Q: The starting design is a nanobody against a STAS domain-containing protein from Streptomyces.

Target: MRWESETFVQVRRHSRVFEVVVRGEIDYDESDLLGAAWDEADEYDMPATVVDLTGLTFGDSQLLRSLLDARRRHQANGRVFVLLGPLQESVTRLLTISGTLEHFTLTNSRAEAVRTTGGW

Starting design: EVQLVESGGGLVQPGGSLRLSCAASGFTIDSGTMGWFRQAPGQEREFVALISGRVGRTDYSDSAKGRFTISRDNAKNTVYLQMNSLKPEDTGVYFCAASKEITIRSRRDRYDYWGQGTQVTVSS

Backbone model:
Amino acid sequence: MRWESETFVQVRRHSRVFEVVVRGEIDYDESDLLGAAWDEADEYDMPATVVDLTGLTFGDSQLLRSLLDARRRHQANGRVFVLLGPLQESVTRLLTISGTLEHFTLTNSRAEAVRTTGGW
Amino acid sequence: EVQLVESGGGLVQPGGSLRLSCAASGFTIDSGTMGWFRQAPGQEREFVALISGRVGRTDYSDSAKGRFTISRDNAKNTVYLQMNSLKPEDTGVYFCAASKEITIRSRRDRYDYWGQGTQVTVSS
């Protein structure tokens, strides 16, 4: 049984943080999965969302558009939106080349994410 | 203490219907994922259906699609499995399970809590 061979988006509530874990590839065919995760984040309306991208191996313009949409949703009602890396090289390149990397709060360890959100 | 109590099992003829219920206490059913699993004698437990998150996203095994419907009543903190067009191969003990994780795509969620099960027998 090989769970790691599929694209995986899973969410979990913690005390302060709505955690979104993404693994595998996100392209046109998988863009709805992230939208579903953002809808759940909106429904729970927790103070912060942390998106764990450490297992994301590929993303394209659909990933970028979805992350920007999530940031916009969180800004609209004062929720904190944080990306958790380290990002794999292809993902870093996507964000860098598009000029959007600096628009996100990126942390590179769980400890850093906890400090940034003020608790987990 | 989390408790999941299944009910609604029984003996039914092929082609018949049953509605299973899972009453949860100590766990808010829209705070994670609720699932139904089944186990026939001598077989591994297998996934049947899940309902996840506050949005209520559902997913089904291939054998359940088109015949079974998972639903819930959040006010009663209860999950249901409507089983139609039952076949002898649906016979087994049906378990309710709960996970703190909300599933967007995956049937491999680790489930933290399990009920005792309710017997479903479809006699041919």

Numbering each chain sequentially, how does the binder sit?

A: Its CDR3 runs along a target strand, pairing backbones with Val9 and Val11 there, while binder Ile104 reaches toward the neighbouring helix. In CDR2, Arg54 and Val55 meet that helix between target Asp39 and Tyr44. All structures and outcomes here are computed rather than measured.

Q: In the first round, does alanine in place of binder Arg108 gain or lose affinity?

A: Neither; predicted affinity is conserved, and the start remains the running best. Neither side chain keeps a stable hold on the target from this CDR3 position, although the pose shifts and salt bridges form elsewhere.

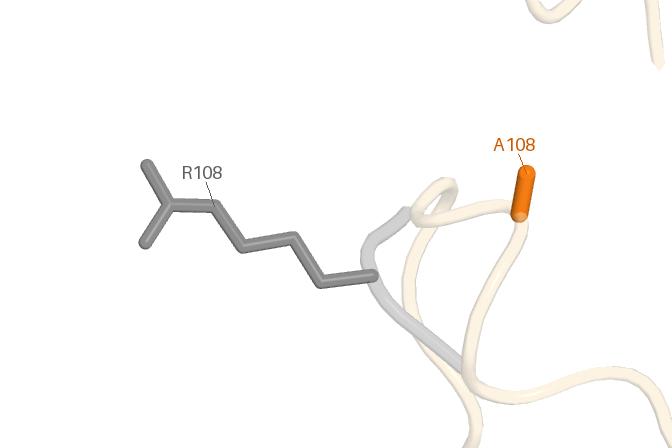
Alanine in place of binder Arg108, with old side chains gray, new ones orange and target residues, when near enough to show, blue. Only one of the repeated predictions is pictured each time, with dashes for its possible hydrogen bonds; some don't hold up in repeat predictions, and the text doesn't count them.

Q: How does it bind with arginine in place of Ser31 and phenylalanine in place of Arg54?

A: More weakly, the prediction says. Ser31 in CDR1 only grazes the target, whereas Arg54 hydrogen-bonds to the helix and rests against target Glu43 and Tyr44. The variant cannot be placed reliably, and neither substitution can be singled out.

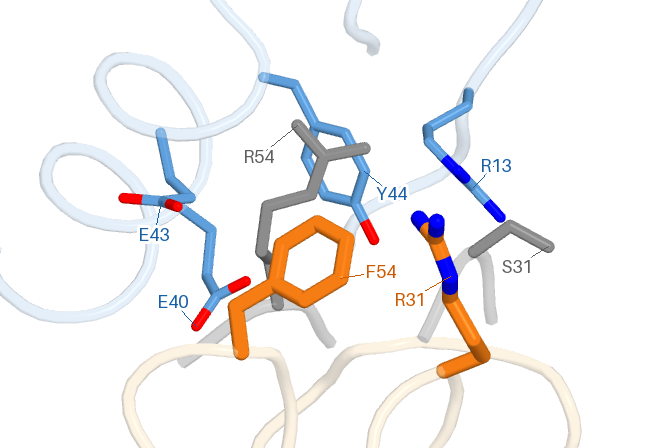
Arginine and phenylalanine in place of binder Ser31 and Arg54, with target Arg13, Glu43 and Tyr44.

Q: How does tryptophan in place of Arg54 stack up?

A: Behind the running best on predicted binding, again with an uncertain pose. A flexible, positive side chain probably suits this acidic stretch of helix better than a bulky ring, despite target Arg13 nearby.

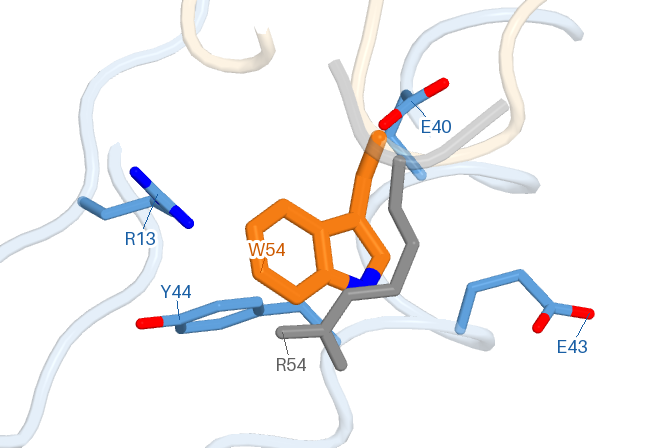
Tryptophan in place of binder Arg54, with target Arg13, Glu40, Glu43 and Tyr44.

Q: What happens to affinity with serine in place of Arg57 and phenylalanine in place of Ile104?

A: A large gain is predicted, making this the running best. Isoleucine touches target Val9, Leu33 and Ala36; in a shifted pose, phenylalanine spans target Val9, Val11, Ala36, Ala37 and Glu40. The ring plausibly fills the largely nonpolar space between strand and helix better. Binder position 57 goes from no lasting contact to brushing target Ala36, and may also contribute.

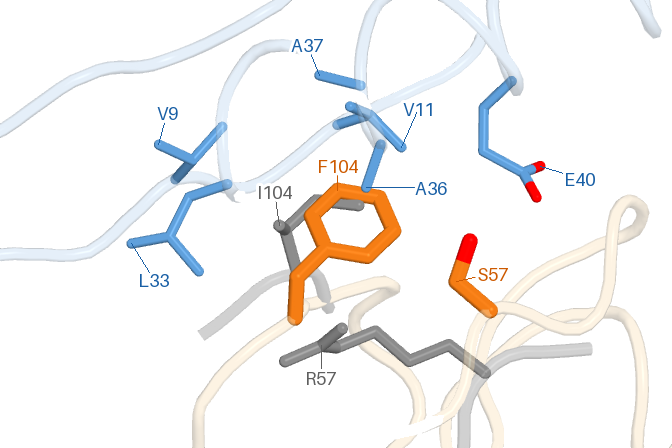
Serine and phenylalanine in place of binder Arg57 and Ile104, with target Val9, Val11, Ala36 and Ala37.

Q: How does it bind with histidine in place of Glu101 and methionine in place of Phe104?

A: Far more weakly in the prediction, with no dependable pose. The pair removes both the carboxylate that hydrogen-bonds to target Gln10 and the ring between strand and helix, so either could matter.

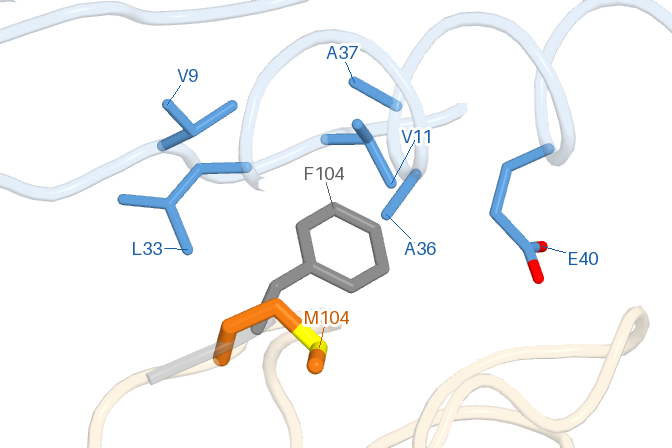
Methionine in place of binder Phe104, with target Val9, Val11, Ala36 and Ala37.

Q: Where does glycine in place of Arg105 stand?

A: Ahead on predicted binding, so it carries forward. Arginine forms a salt bridge with target Asp32 and leans on target Leu33, which glycine hardly reaches. But the pose shifts, and binder Phe104 gains a backbone hydrogen bond to target Val9 while trading target Glu40 for Leu33. Glycine's flexibility may let its neighbour settle.

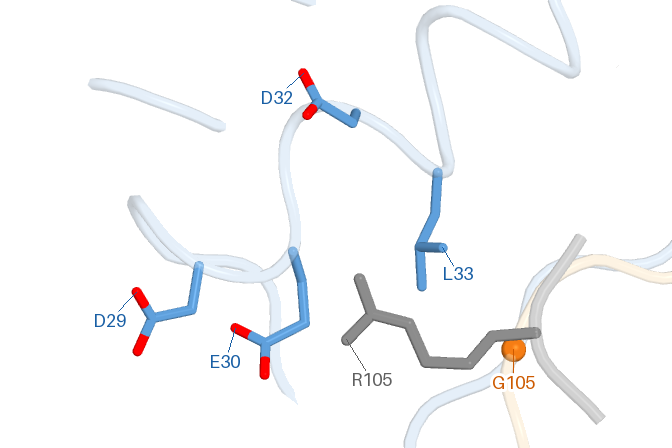
Glycine in place of binder Arg105, with target Glu30, Asp32 and Leu33.

Q: Do methionine in place of Glu101 and serine in place of Thr103 gain or lose affinity?

A: Together they lose predicted affinity. Methionine lies against target Gln10 and Arg12 without glutamate's hydrogen bond to Gln10. Serine bonds to target Gln10, whereas threonine bonds to the backbone of target Val9. Binder Arg107 and Arg110 also lose contacts, leaving the cause unresolved.

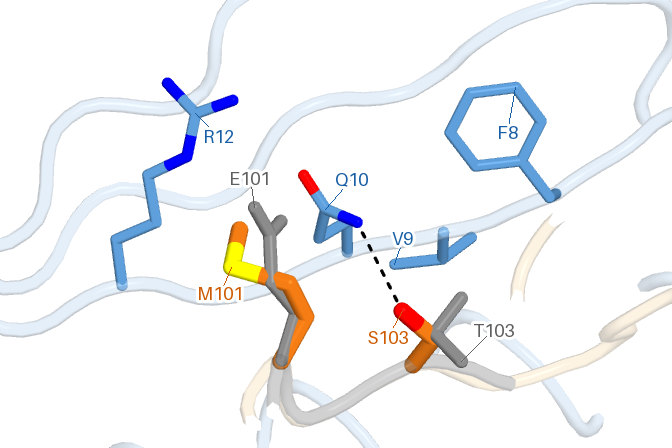
Methionine and serine in place of binder Glu101 and Thr103, with target Val9, Gln10 and Arg12.

Q: How does it bind with threonine in place of Ser52, in CDR2?

A: It is expected to bind more weakly. Both residues merely skim target Glu40, so the cost may be indirect: binder Thr103 and Arg107 lose hydrogen bonds to the target's backbone.

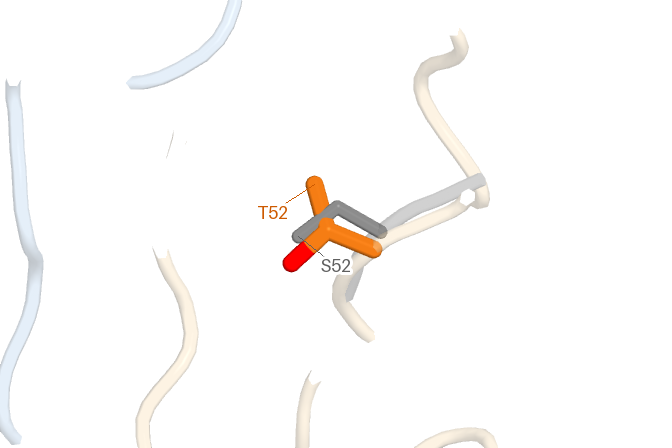
Threonine in place of binder Ser52.

Q: How does tyrosine in place of Val55 compare?

A: It falls behind in the prediction. Both residues contact target Asp39, Glu40 and Glu43 and make the same backbone hydrogen bond. Binder Arg107 loses its packing against target Glu6, but nothing local explains the result.

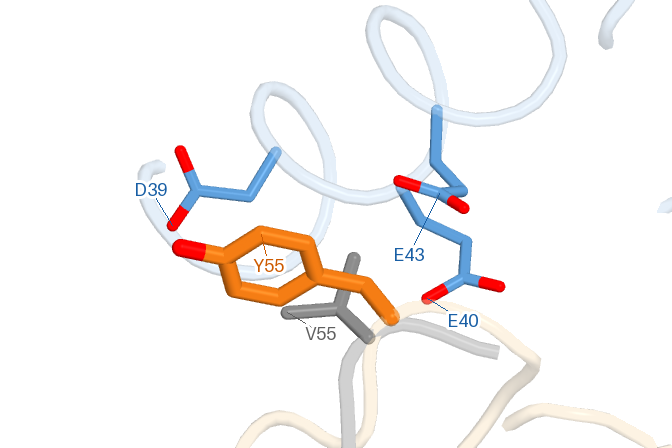
Tyrosine in place of binder Val55, with target Asp39, Glu40 and Glu43.

Q: Does leucine in place of Ile102 change affinity?

A: Computed affinity is about the same, and isoleucine stays. Both pack against target Val11 and pair with its backbone, which may matter more than leucine's added contact with target Glu40.

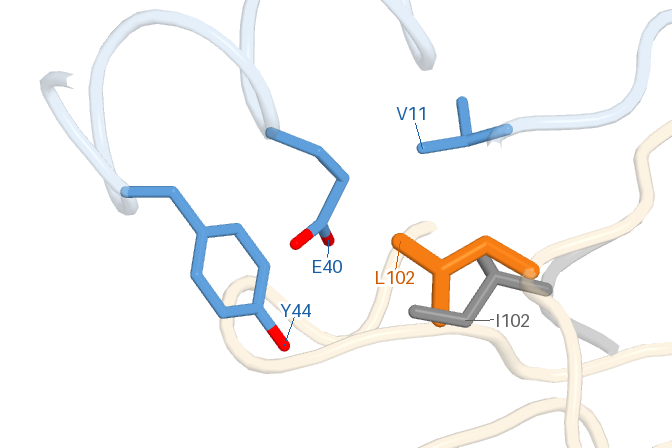
Leucine in place of binder Ile102, with target Val11, Glu40 and Tyr44.

Q: How does it bind with proline in place of Arg54?

A: Much more weakly, as modelled. Proline still touches target Tyr44 but loses the contact with target Glu43 and the backbone hydrogen bond to target Glu40. Its lack of both an amide hydrogen and a positive charge is a likely reason.

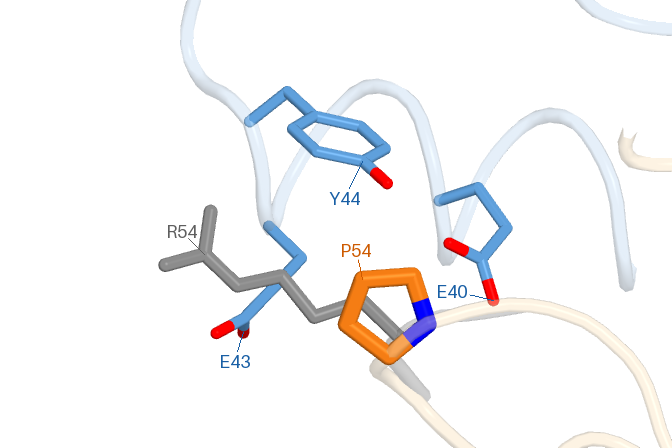
Proline in place of binder Arg54, with target Glu40, Glu43 and Tyr44.

Q: How do methionine in place of Ile102 and phenylalanine in place of Gly105 stack up?

A: Far behind on predicted binding. Methionine keeps target Val11 and adds target Glu40 and Tyr44, while phenylalanine meets target Phe8. Yet the pose moves, binder Phe104 leaves target Leu33, and binder Thr103 and Arg107 lose hydrogen bonds. The pair seems to unseat the loop despite the added packing.

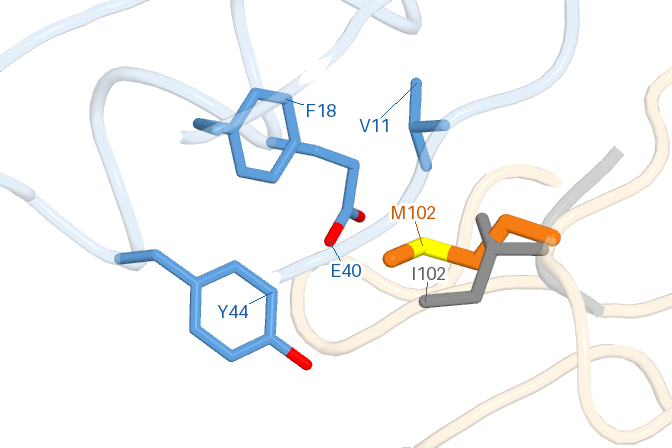
Methionine in place of binder Ile102, with target Val11, Phe18, Glu40 and Tyr44.

Q: Does leucine in place of Arg110 gain or lose affinity?

A: It gains a great deal of predicted affinity and becomes the running best. This CDR3 position keeps its contact with target Phe8 and gives up a hydrogen bond to target Gln10. Binder Thr103 switches to that glutamine as Glu101 releases it, and binder Arg107 exchanges its bond to target Glu6's backbone for a salt bridge. A nonpolar partner may suit the target's ring better, though the rearranged bonds could also help.

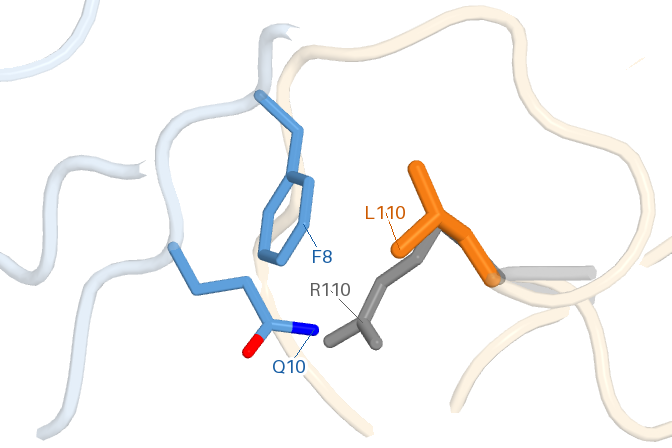
Leucine in place of binder Arg110, with target Phe8 and Gln10.

Q: How does it bind with proline in place of Gly105?

A: Far weaker binding is predicted. Glycine now just brushes target Thr7 and Phe8; proline presses against the latter, and binder Thr103 loses its bond to target Gln10. This fits a position that needs smallness or backbone freedom.

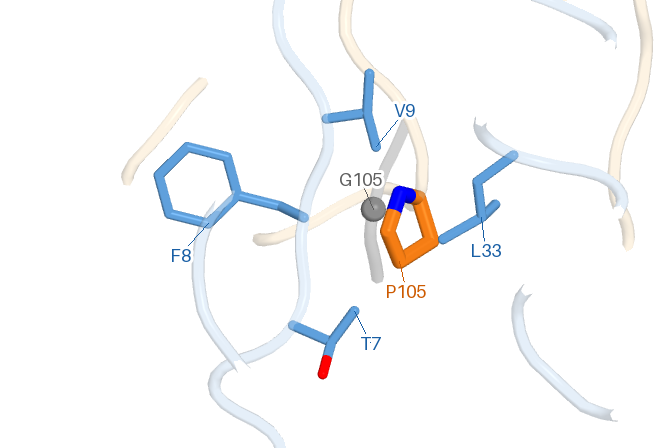
Proline in place of binder Gly105, with target Thr7, Phe8, Val9 and Leu33.

Q: Where does a round with proline in place of Arg54 and isoleucine in place of Phe104 land?

A: Far behind in the prediction, with no trustworthy pose. It removes arginine from the target helix and the ring from among target Val9, Leu33, Ala36 and Ala37. This proline is already very costly alone, so isoleucine's share is unclear.

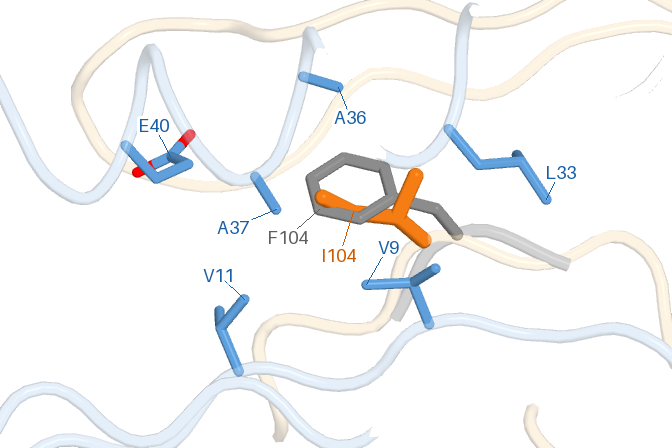
Isoleucine in place of binder Phe104, with target Val9, Leu33, Ala36 and Ala37.

Q: Does glutamine in place of Glu101 gain or lose affinity?

A: Neither; modelled affinity holds, and glutamate stays. Its salt bridge with target Arg12 gives way to glancing contacts along the strand, suggesting that the charge is dispensable.

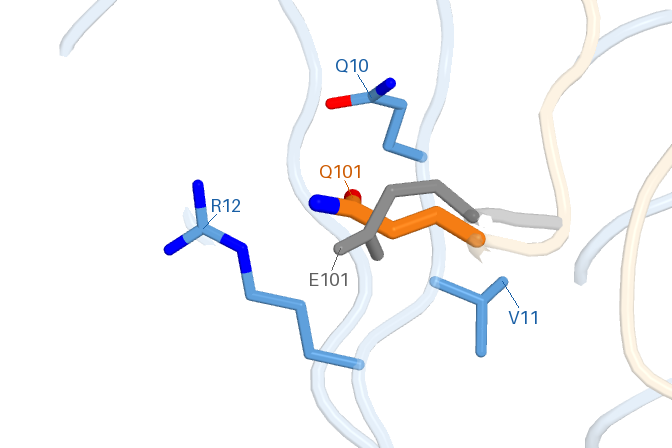
Glutamine in place of binder Glu101, with target Gln10, Val11 and Arg12.

Q: Which design is best overall?

A: The one with serine in place of Arg57, phenylalanine in place of Ile104, glycine in place of Arg105 and leucine in place of Arg110. It is predicted to bind far better than the start, with a confidently modelled interface.

Final design: EVQLVESGGGLVQPGGSLRLSCAASGFTIDSGTMGWFRQAPGQEREFVALISGRVGSTDYSDSAKGRFTISRDNAKNTVYLQMNSLKPEDTGVYFCAASKEITFGSRRDLYDYWGQGTQVTVSS

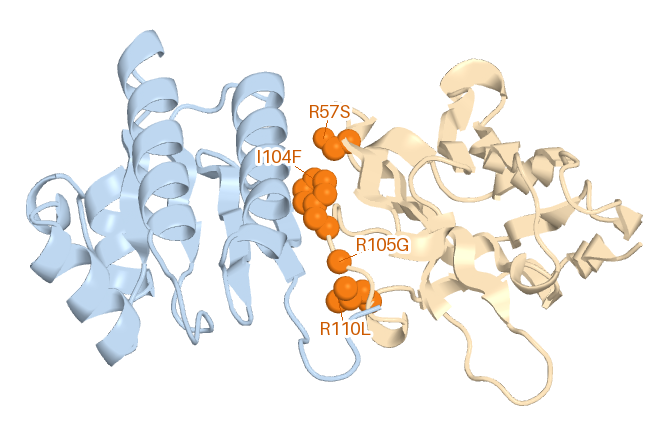
The final complex, with the target pale blue, the binder pale orange and side chains that differ from the start as orange spheres.

Q: What does this target want from a binder?

A: The predictions favor a CDR3 whose backbone pairs with target Val9 and Val11. On the binder, that goes with isoleucine or leucine at 102, phenylalanine at 104 between strand and helix, glycine at 105, and leucine at 110 against target Phe8. Binder Thr103 and Arg107 supply polar contacts, and 101 accepts glutamate or glutamine. In CDR2, they favor Arg54 and Val55, whose backbones bond to target Glu40.

They disfavor proline at binder positions 54 and 105, aromatic rings at 54 and 55, threonine at 52, and probably bulk at 105, even where it adds contact.